Nanobody mutations at a strand and helix surface of a UPF0033 domain

The site on this alphaproteobacterial UPF0033 domain-containing protein mixed aromatic and aliphatic side chains with acids and bases, spread over strands, loops and a helix. A binder had to cover the nonpolar groups without stranding the charges beside them. All structures and outcomes described here came from structure prediction, not measurement, and real binding may differ.

Target sequence: MTARHRHFLDATGLVCPLPVLRARKVLQHMPEGAMLCITVTDDKAPRDFEDFCRDGGHKLESVTPVMDGIEIVILCGPKPPEEKEIAR

Starting nanobody: QVQLVESGGGLVQAGGSLRLACIASGRTSSIRVVAWFRQAPGKEREFVAAITLRGGNTYYGESVKGRFTISRDNAKNTVYLQMNRLKPEDTAVYFCAAIAGTGYISEYGDGADFWGQGTQVTVSS

The two are predicted to dock like this:
Amino acid sequence: MTARHRHFLDATGLVCPLPVLRARKVLQHMPEGAMLCITVTDDKAPRDFEDFCRDGGHKLESVTPVMDGIEIVILCGPKPPEEKEIAR
Amino acid sequence: QVQLVESGGGLVQAGGSLRLACIASGRTSSIRVVAWFRQAPGKEREFVAAITLRGGNTYYGESVKGRFTISRDNAKNTVYLQMNRLKPEDTAVYFCAAIAGTGYISEYGDGADFWGQGTQVTVSS
Repeated sequence: MTARHRHFLDATGLVCPLPVLRARKVLQHMPEGAMLCITVTDDKAPRDFEDFCRDGGHKLESVTPVMDGIEIVILCGPKPPEEKEIAR
Repeated sequence: QVQLVESGGGLVQAGGSLRLACIASGRTSSIRVVAWFRQAPGKEREFVAAITLRGGNTYYGESVKGRFTISRDNAKNTVYLQMNRLKPEDTAVYFCAAIAGTGYISEYGDGADFWGQGTQVTVSS
């Protein structure tokens, strides 16, 4: 519970909306409080992720330039009510 | 469709170095993330390091940060783990894992599509 477990997703080479769609799918299966570390190359992705996190109840922790792209880190927010047993 | 084979393990004295390789074969063009994990007898599997193959971003477990370096050679379909200043606590079977396409891999190994069979690293005091 207190440890922030990172999940690693490489979405480089993908253009909008694909990076966000991939992240949404991964976040649906992540526990609240876990971190998603995403690498992207589309310059529009940071803004898309700002909107996505706001609308989806996730926290955008950081947007950081890296050697071959942009790293986006998202803190996974509360799960929606009635989330059927995303049976693990 | 992807096979991973680890190599480079062995016996080394404390303070020494080893370089592990994770060699991928098969449909390797789809691999996007490779990670190293380790497991000592009686312990849970521990995250060691991960690298995104296209972006080259690296991530490390706290117990190895500053001592281990993960790198890639995409032309050889190989990911390396350079292990320096080895300690007896680093003794474990080391596994590489990979995810392809649209998937992810967690620090617990969840989501990984492919796993190697492991290579033993033993650090004597």

Residues were numbered sequentially along each chain, not by an antibody scheme. In the starting model, the nanobody's CDR3 ran along a target strand, with E107 and I105 making backbone hydrogen bonds to target R6 and F8, respectively. Binder F47, A50 and Y59 also lay against F8, while R32 in CDR1 formed a salt bridge with target D10. Each trial mutated the best design so far, initially the starting nanobody, and was compared with it.

Trial 1 combined S106H and E107I in CDR3, and predicted binding was much weaker. Binder S106 had rested on target H7, and E107 had formed a salt bridge with target R6. Isoleucine could not replace that charge pairing, a plausible cost, but the variant had no reliable pose in which to check this.

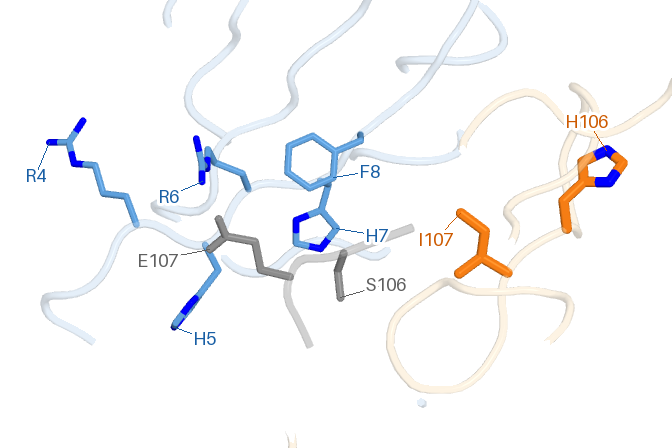
E107I and S106H overlaid on the earlier pose near target H5, R6, H7 and F8, with old side chains gray, new ones orange and target residues blue. Throughout, dashed lines are the polar contacts of just the one model drawn; a bond that most other predictions lack is treated as absent in the text.

Trial 2, Y59F with S106G, was strongly disfavored by the calculation. In CDR2, Y59 had touched target F8, C37 and E71 and hydrogen-bonded to E71. Phenylalanine lacked the hydroxyl for that bond, while glycine removed the side chain facing target H7. The complex could not be modelled with confidence, and either loss may have mattered.

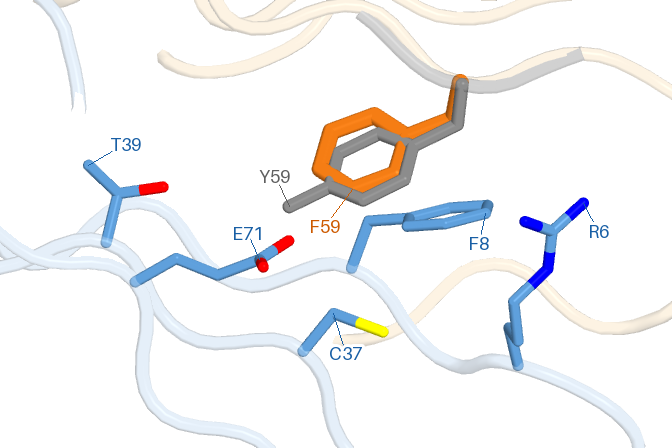
Y59F overlaid on the earlier pose, beside target F8, C37 and E71.

In trial 3, T102W and E107W were predicted to diminish binding sharply. Binder T102 had lain against R22 on the target helix. No dependable pose emerged, but the large indoles may have crowded the CDR3 interface, and the acid that paired with target R6 was again missing.

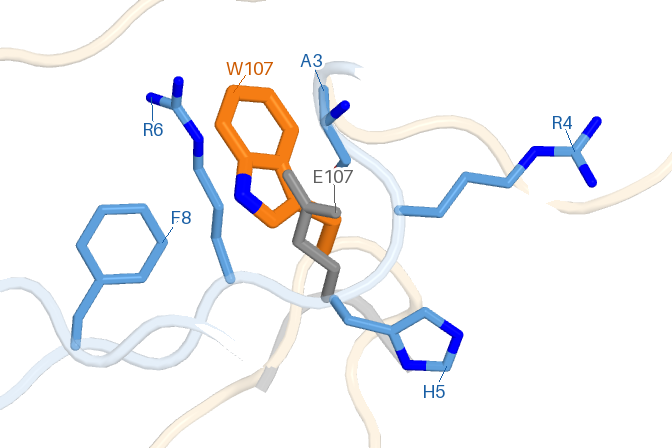
E107W with target R4, H5, R6 and F8.

Trial 4 introduced G55P and N57S in CDR2, and predicted binding was reduced. Proline reached target M67 and D68, where glycine had made only glancing contact, but serine gave up the asparagine's packing against target V66. That loss, or the constraint proline placed on the loop, may have outweighed the new contact.

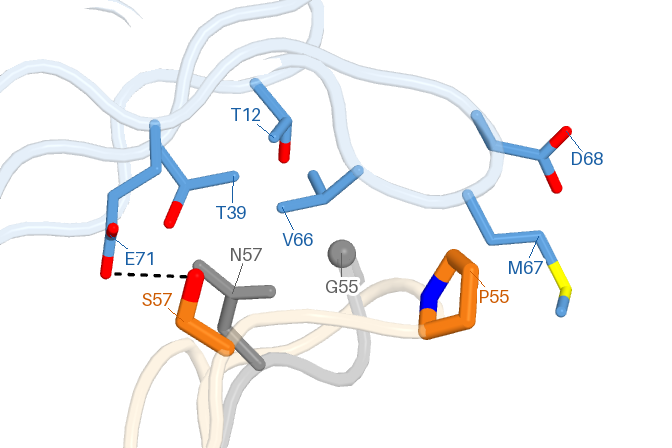
G55P and N57S near target V66, M67, D68 and E71.

For N57K and Y59K in trial 5, the predicted effect was strongly negative. Lysines might have been expected to suit the nearby target E71, yet the nanobody was no longer placed with confidence. Added charge probably made a poor substitute for the tyrosine ring against target F8 and C37 and the asparagine against target V66.

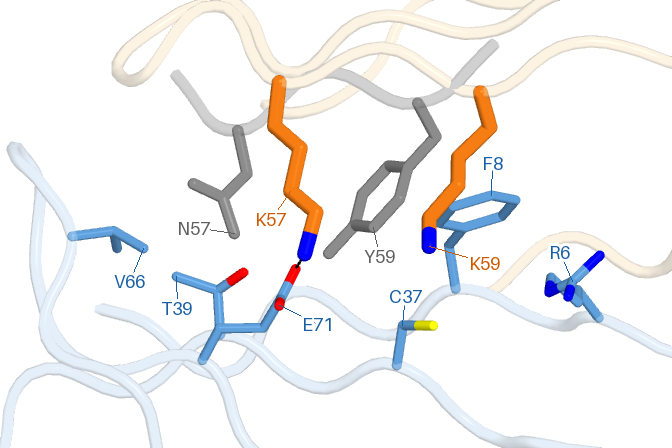
Y59K and N57K with target F8, C37, V66 and E71.

Trial 6 paired I105V with S106D, and predicted binding fell steeply. Binder I105 had met target F8 through both backbone and side chain. Valine shortened that side chain by one carbon, while aspartate put a charge next to target H7. Without a trustworthy pose, this trial alone could not show which was responsible.

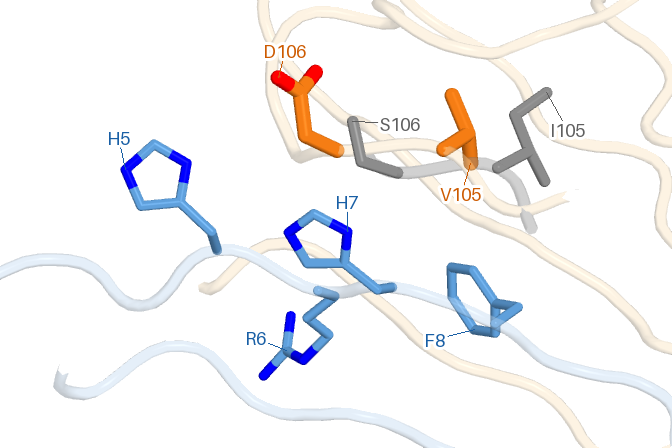
I105V and S106D beside target H5, R6, H7 and F8.

With R54E and G103T in trial 7, predicted binding was far weaker and the pose uncertain. The backbone of binder R54 had hydrogen-bonded to target D10, so glutamate may have brought like charges together. Binder G103 had only grazed target L9, and threonine may have lacked room there or restricted the turn of CDR3.

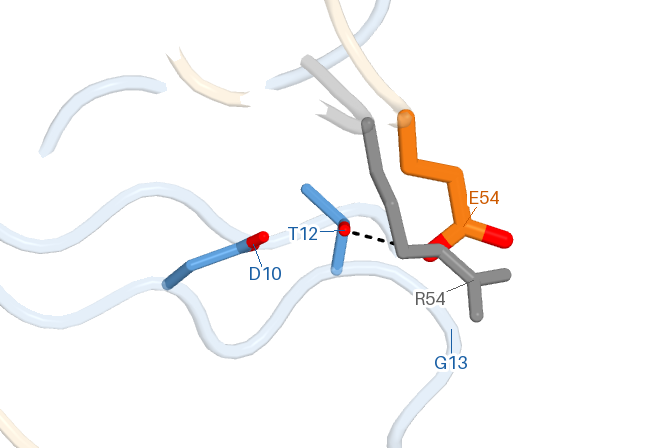
R54E near target D10, T12 and G13.

Trial 8 tested Y59F with I105F, which the calculation heavily disfavored. The hydroxyl facing target E71 was removed again, and a rigid ring replaced the branched chain against target F8. No convincing pose was found. Both variants carrying Y59F had fared badly, which cast suspicion on it without isolating it.

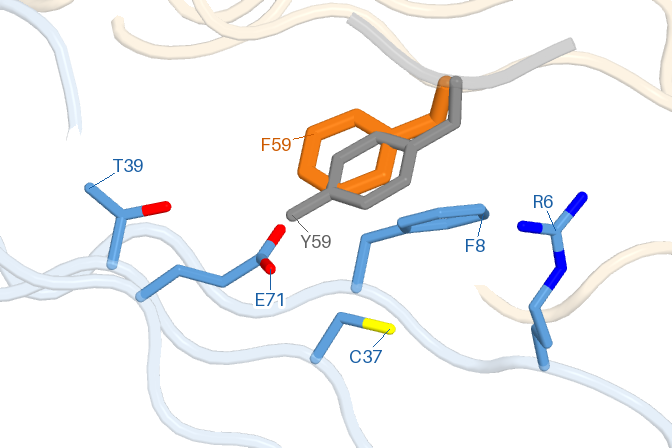
Y59F among target R6, F8, C37 and E71.

In trial 9, Y59L and Y104K greatly reduced predicted binding. Leucine offered neither the ring nor the hydroxyl of binder Y59. Lysine replaced a CDR3 tyrosine that had covered target H7 and V26, a patch probably ill suited to a positive charge. The binding mode was again unresolved.

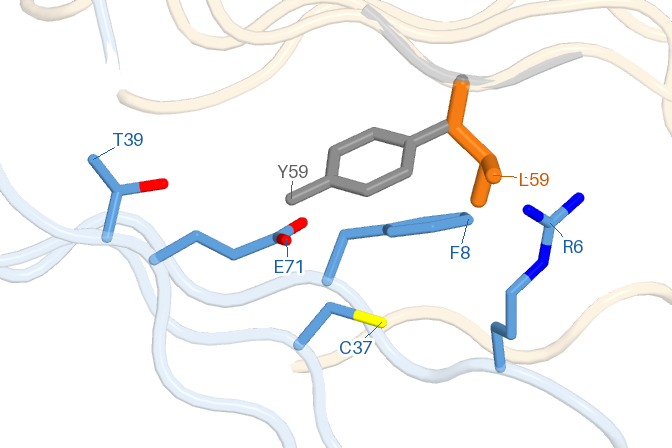
Y59L overlaid on the earlier pose, near target F8, C37 and E71.

Trial 10, L53I with G103Y, had a large negative predicted effect and gave no credible pose. Binder L53 and G103 had merely brushed target D10 and L9, respectively, so lost contacts did not explain it. A change in loop shape was possible, particularly where glycine gave way to a bulky ring.

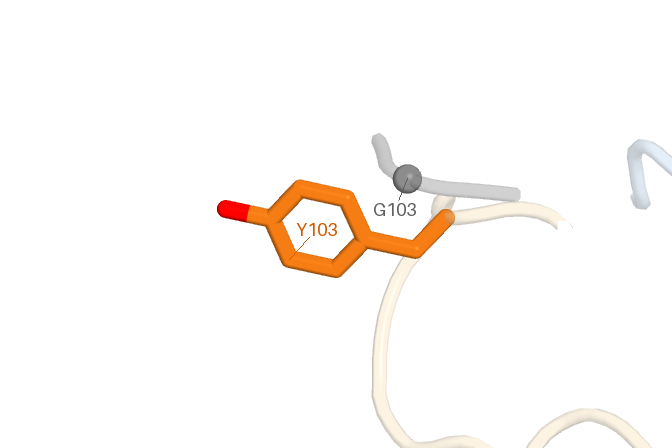
G103Y, with no target residue close enough to be drawn.

Trial 11 combined V33I with S106D, and predicted binding was improved. In CDR1, the longer isoleucine settled against target F8, L9 and D10, where valine had made little contact. Aspartate stayed against target H7 and added packing and a hydrogen bond with target H5. Elsewhere, binder R32 gained a hydrogen bond to target T12 and binder Y104 reached target L9, while binder T52 left target D10 and binder Y108 lost its hydrogen bond to H5.

Both mutations were carried forward. Since S106D was tolerated here, I105V became the likelier liability in trial 6, although V33I might instead have offset a cost of the aspartate.

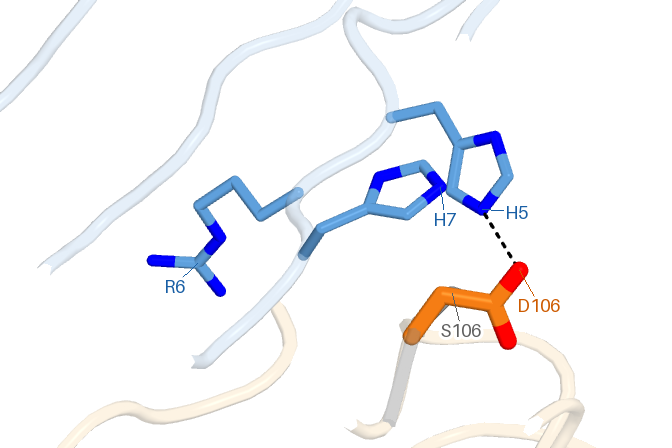
S106D with target H5, R6 and H7.

In trial 12, G103E and E107V were predicted to diminish binding severely, and the pose became unreliable. Valine could not keep the salt bridge from binder E107 to target R6, and glutamate put a charge where glycine had skimmed target F8 and L9. Every replacement at either position had now accompanied a large predicted loss, though always alongside another mutation.

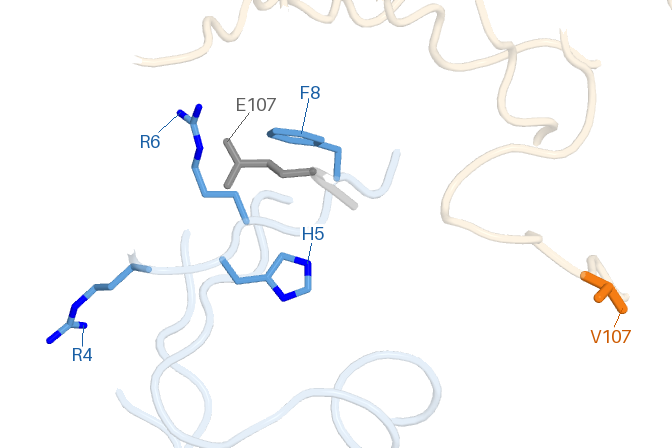
E107V overlaid on the earlier pose, beside target H5, R6 and F8.

Trial 13 introduced N57L and T102V, and predicted binding was much stronger. Leucine kept the contact with target V66 and extended to target E71. Valine, shaped like threonine but with a methyl in place of the hydroxyl, remained against target R22, reached target L14 and hydrogen-bonded to R22 through its backbone. Binder R32 also gained a hydrogen bond to the backbone of target D10, while binder Y104 lost touch with target L9. Nonpolar side chains probably suited the exposed carbon on these flanks, although their separate contributions were unknown. This variant became the best design so far.

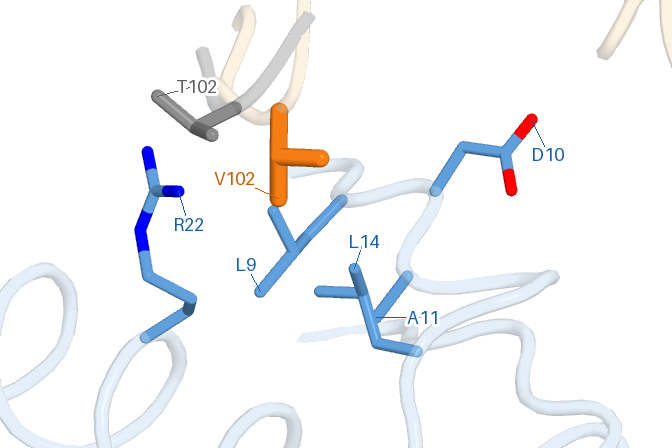
T102V near target L9, A11, L14 and R22.

Trial 14, G55I with Y104V, was favored by the calculation. Isoleucine lay against target T12, T39 and D68, filling space that glycine had left open. Valine preserved the tyrosine's contacts with target H7 and V26 and added target F8, suggesting that this patch did not need an aromatic ring. The gain came even though binder A50 withdrew from F8 and binder L57 from target V66. Both mutations were retained.

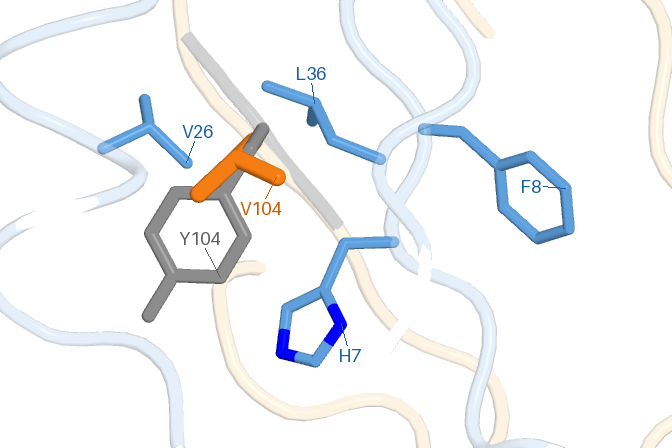
Y104V with target H7, F8, V26 and L36.

With R32Q and L57H in trial 15, predicted binding was essentially unchanged. Glutamine surrendered the arginine's salt bridge to target D10 and its hydrogen bonds to D10 and T12. Histidine, however, touched target T39, V66 and E71 and hydrogen-bonded to E71. Smaller shifts brought binder V104 onto target L9 and loosened binder Y59 against E71 and binder V102 against target L14. Gains and losses may have cancelled, and neither mutation was kept.

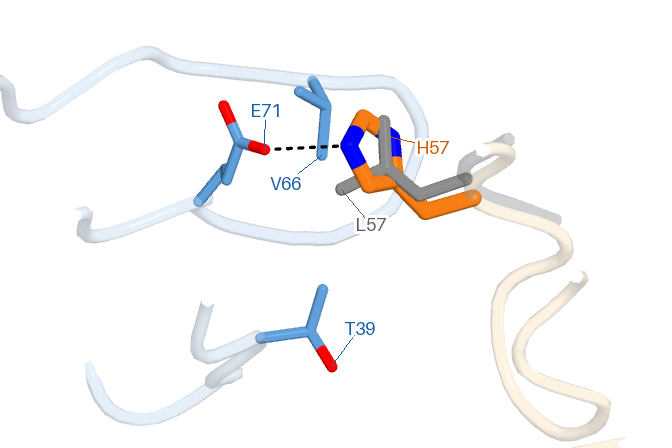
L57H beside target T39, V66 and E71.

Trial 16 paired R32Y with V104I, and the predicted effect was strongly negative. Tyrosine still touched target D10 but lost the salt bridge and hydrogen bonds, while isoleucine kept target H7 and V26 but lost F8. A new hydrogen bond from binder R54 to the backbone of target T12 evidently did not compensate. Since trial 15 had tolerated losing the arginine, the missing charge alone was an incomplete explanation.

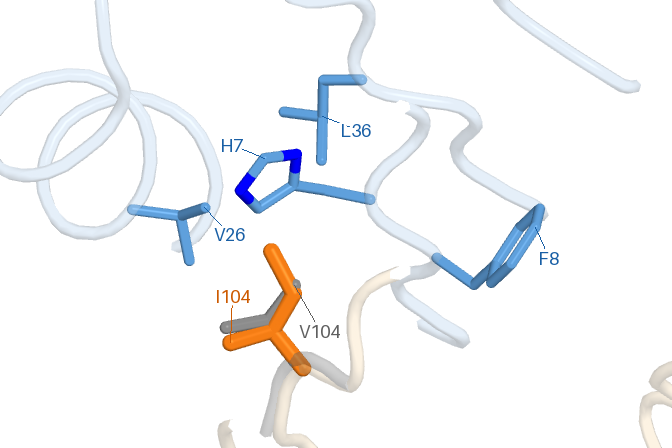
V104I with target H7, F8, V26 and L36.

In trial 17, R32H and I33V made predicted binding much weaker. Histidine lay against target D10 without the arginine's polar bonds, and the return to valine gave up packing on target F8, L9 and D10. Binder R54 again bonded to the backbone of target T12. With both CDR1 contacts eroded and little gained in exchange, the two losses may have added together.

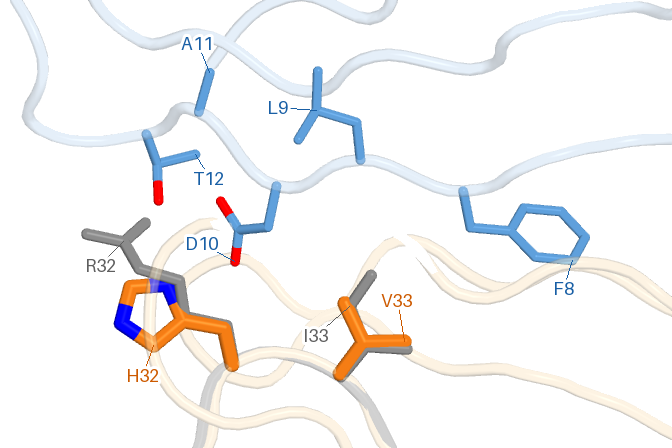
R32H and I33V near target F8, L9, D10 and T12.

The best design overall was that of trial 14, carrying V33I, G55I, N57L, T102V, Y104V and S106D. Its interface was modelled with confidence, and its predicted binding was much stronger than that of the starting nanobody.

Final nanobody: QVQLVESGGGLVQAGGSLRLACIASGRTSSIRIVAWFRQAPGKEREFVAAITLRIGLTYYGESVKGRFTISRDNAKNTVYLQMNRLKPEDTAVYFCAAIAGVGVIDEYGDGADFWGQGTQVTVSS

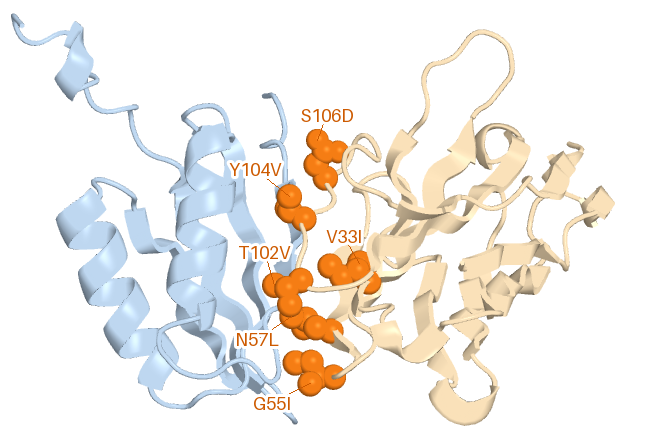
The final complex, with the target pale blue, the binder pale orange and side chains that differ from the start as orange spheres.

Taken together, the predictions favored a binder that paired its backbone with target R6 and F8 and surrounded F8 with hydrophobic side chains, here I33, F47, Y59, V104 and I105. Around that core they favored glutamate at binder position 107 for target R6, aspartate at 106 for target H5, and tyrosine at 59 to hydrogen-bond to target E71. Arginine at 32 suited target D10 and T12, although glutamine was tolerated alongside histidine at 57. On the flanks, aliphatic residues were preferred: isoleucine at 55 for target T12 and T39, leucine at 57 beside target E71, valine at 102 for target L14 and R22, and valine at 104 for target H7 and V26.

The calculation disfavored variants that replaced binder Y59, G103, I105 or E107, placed a ring at 32, put an acid at 54 near target D10, or added lysine against the nonpolar patches. Because every trial changed two residues, these preferences were firmer for the combinations tested than for any single mutation.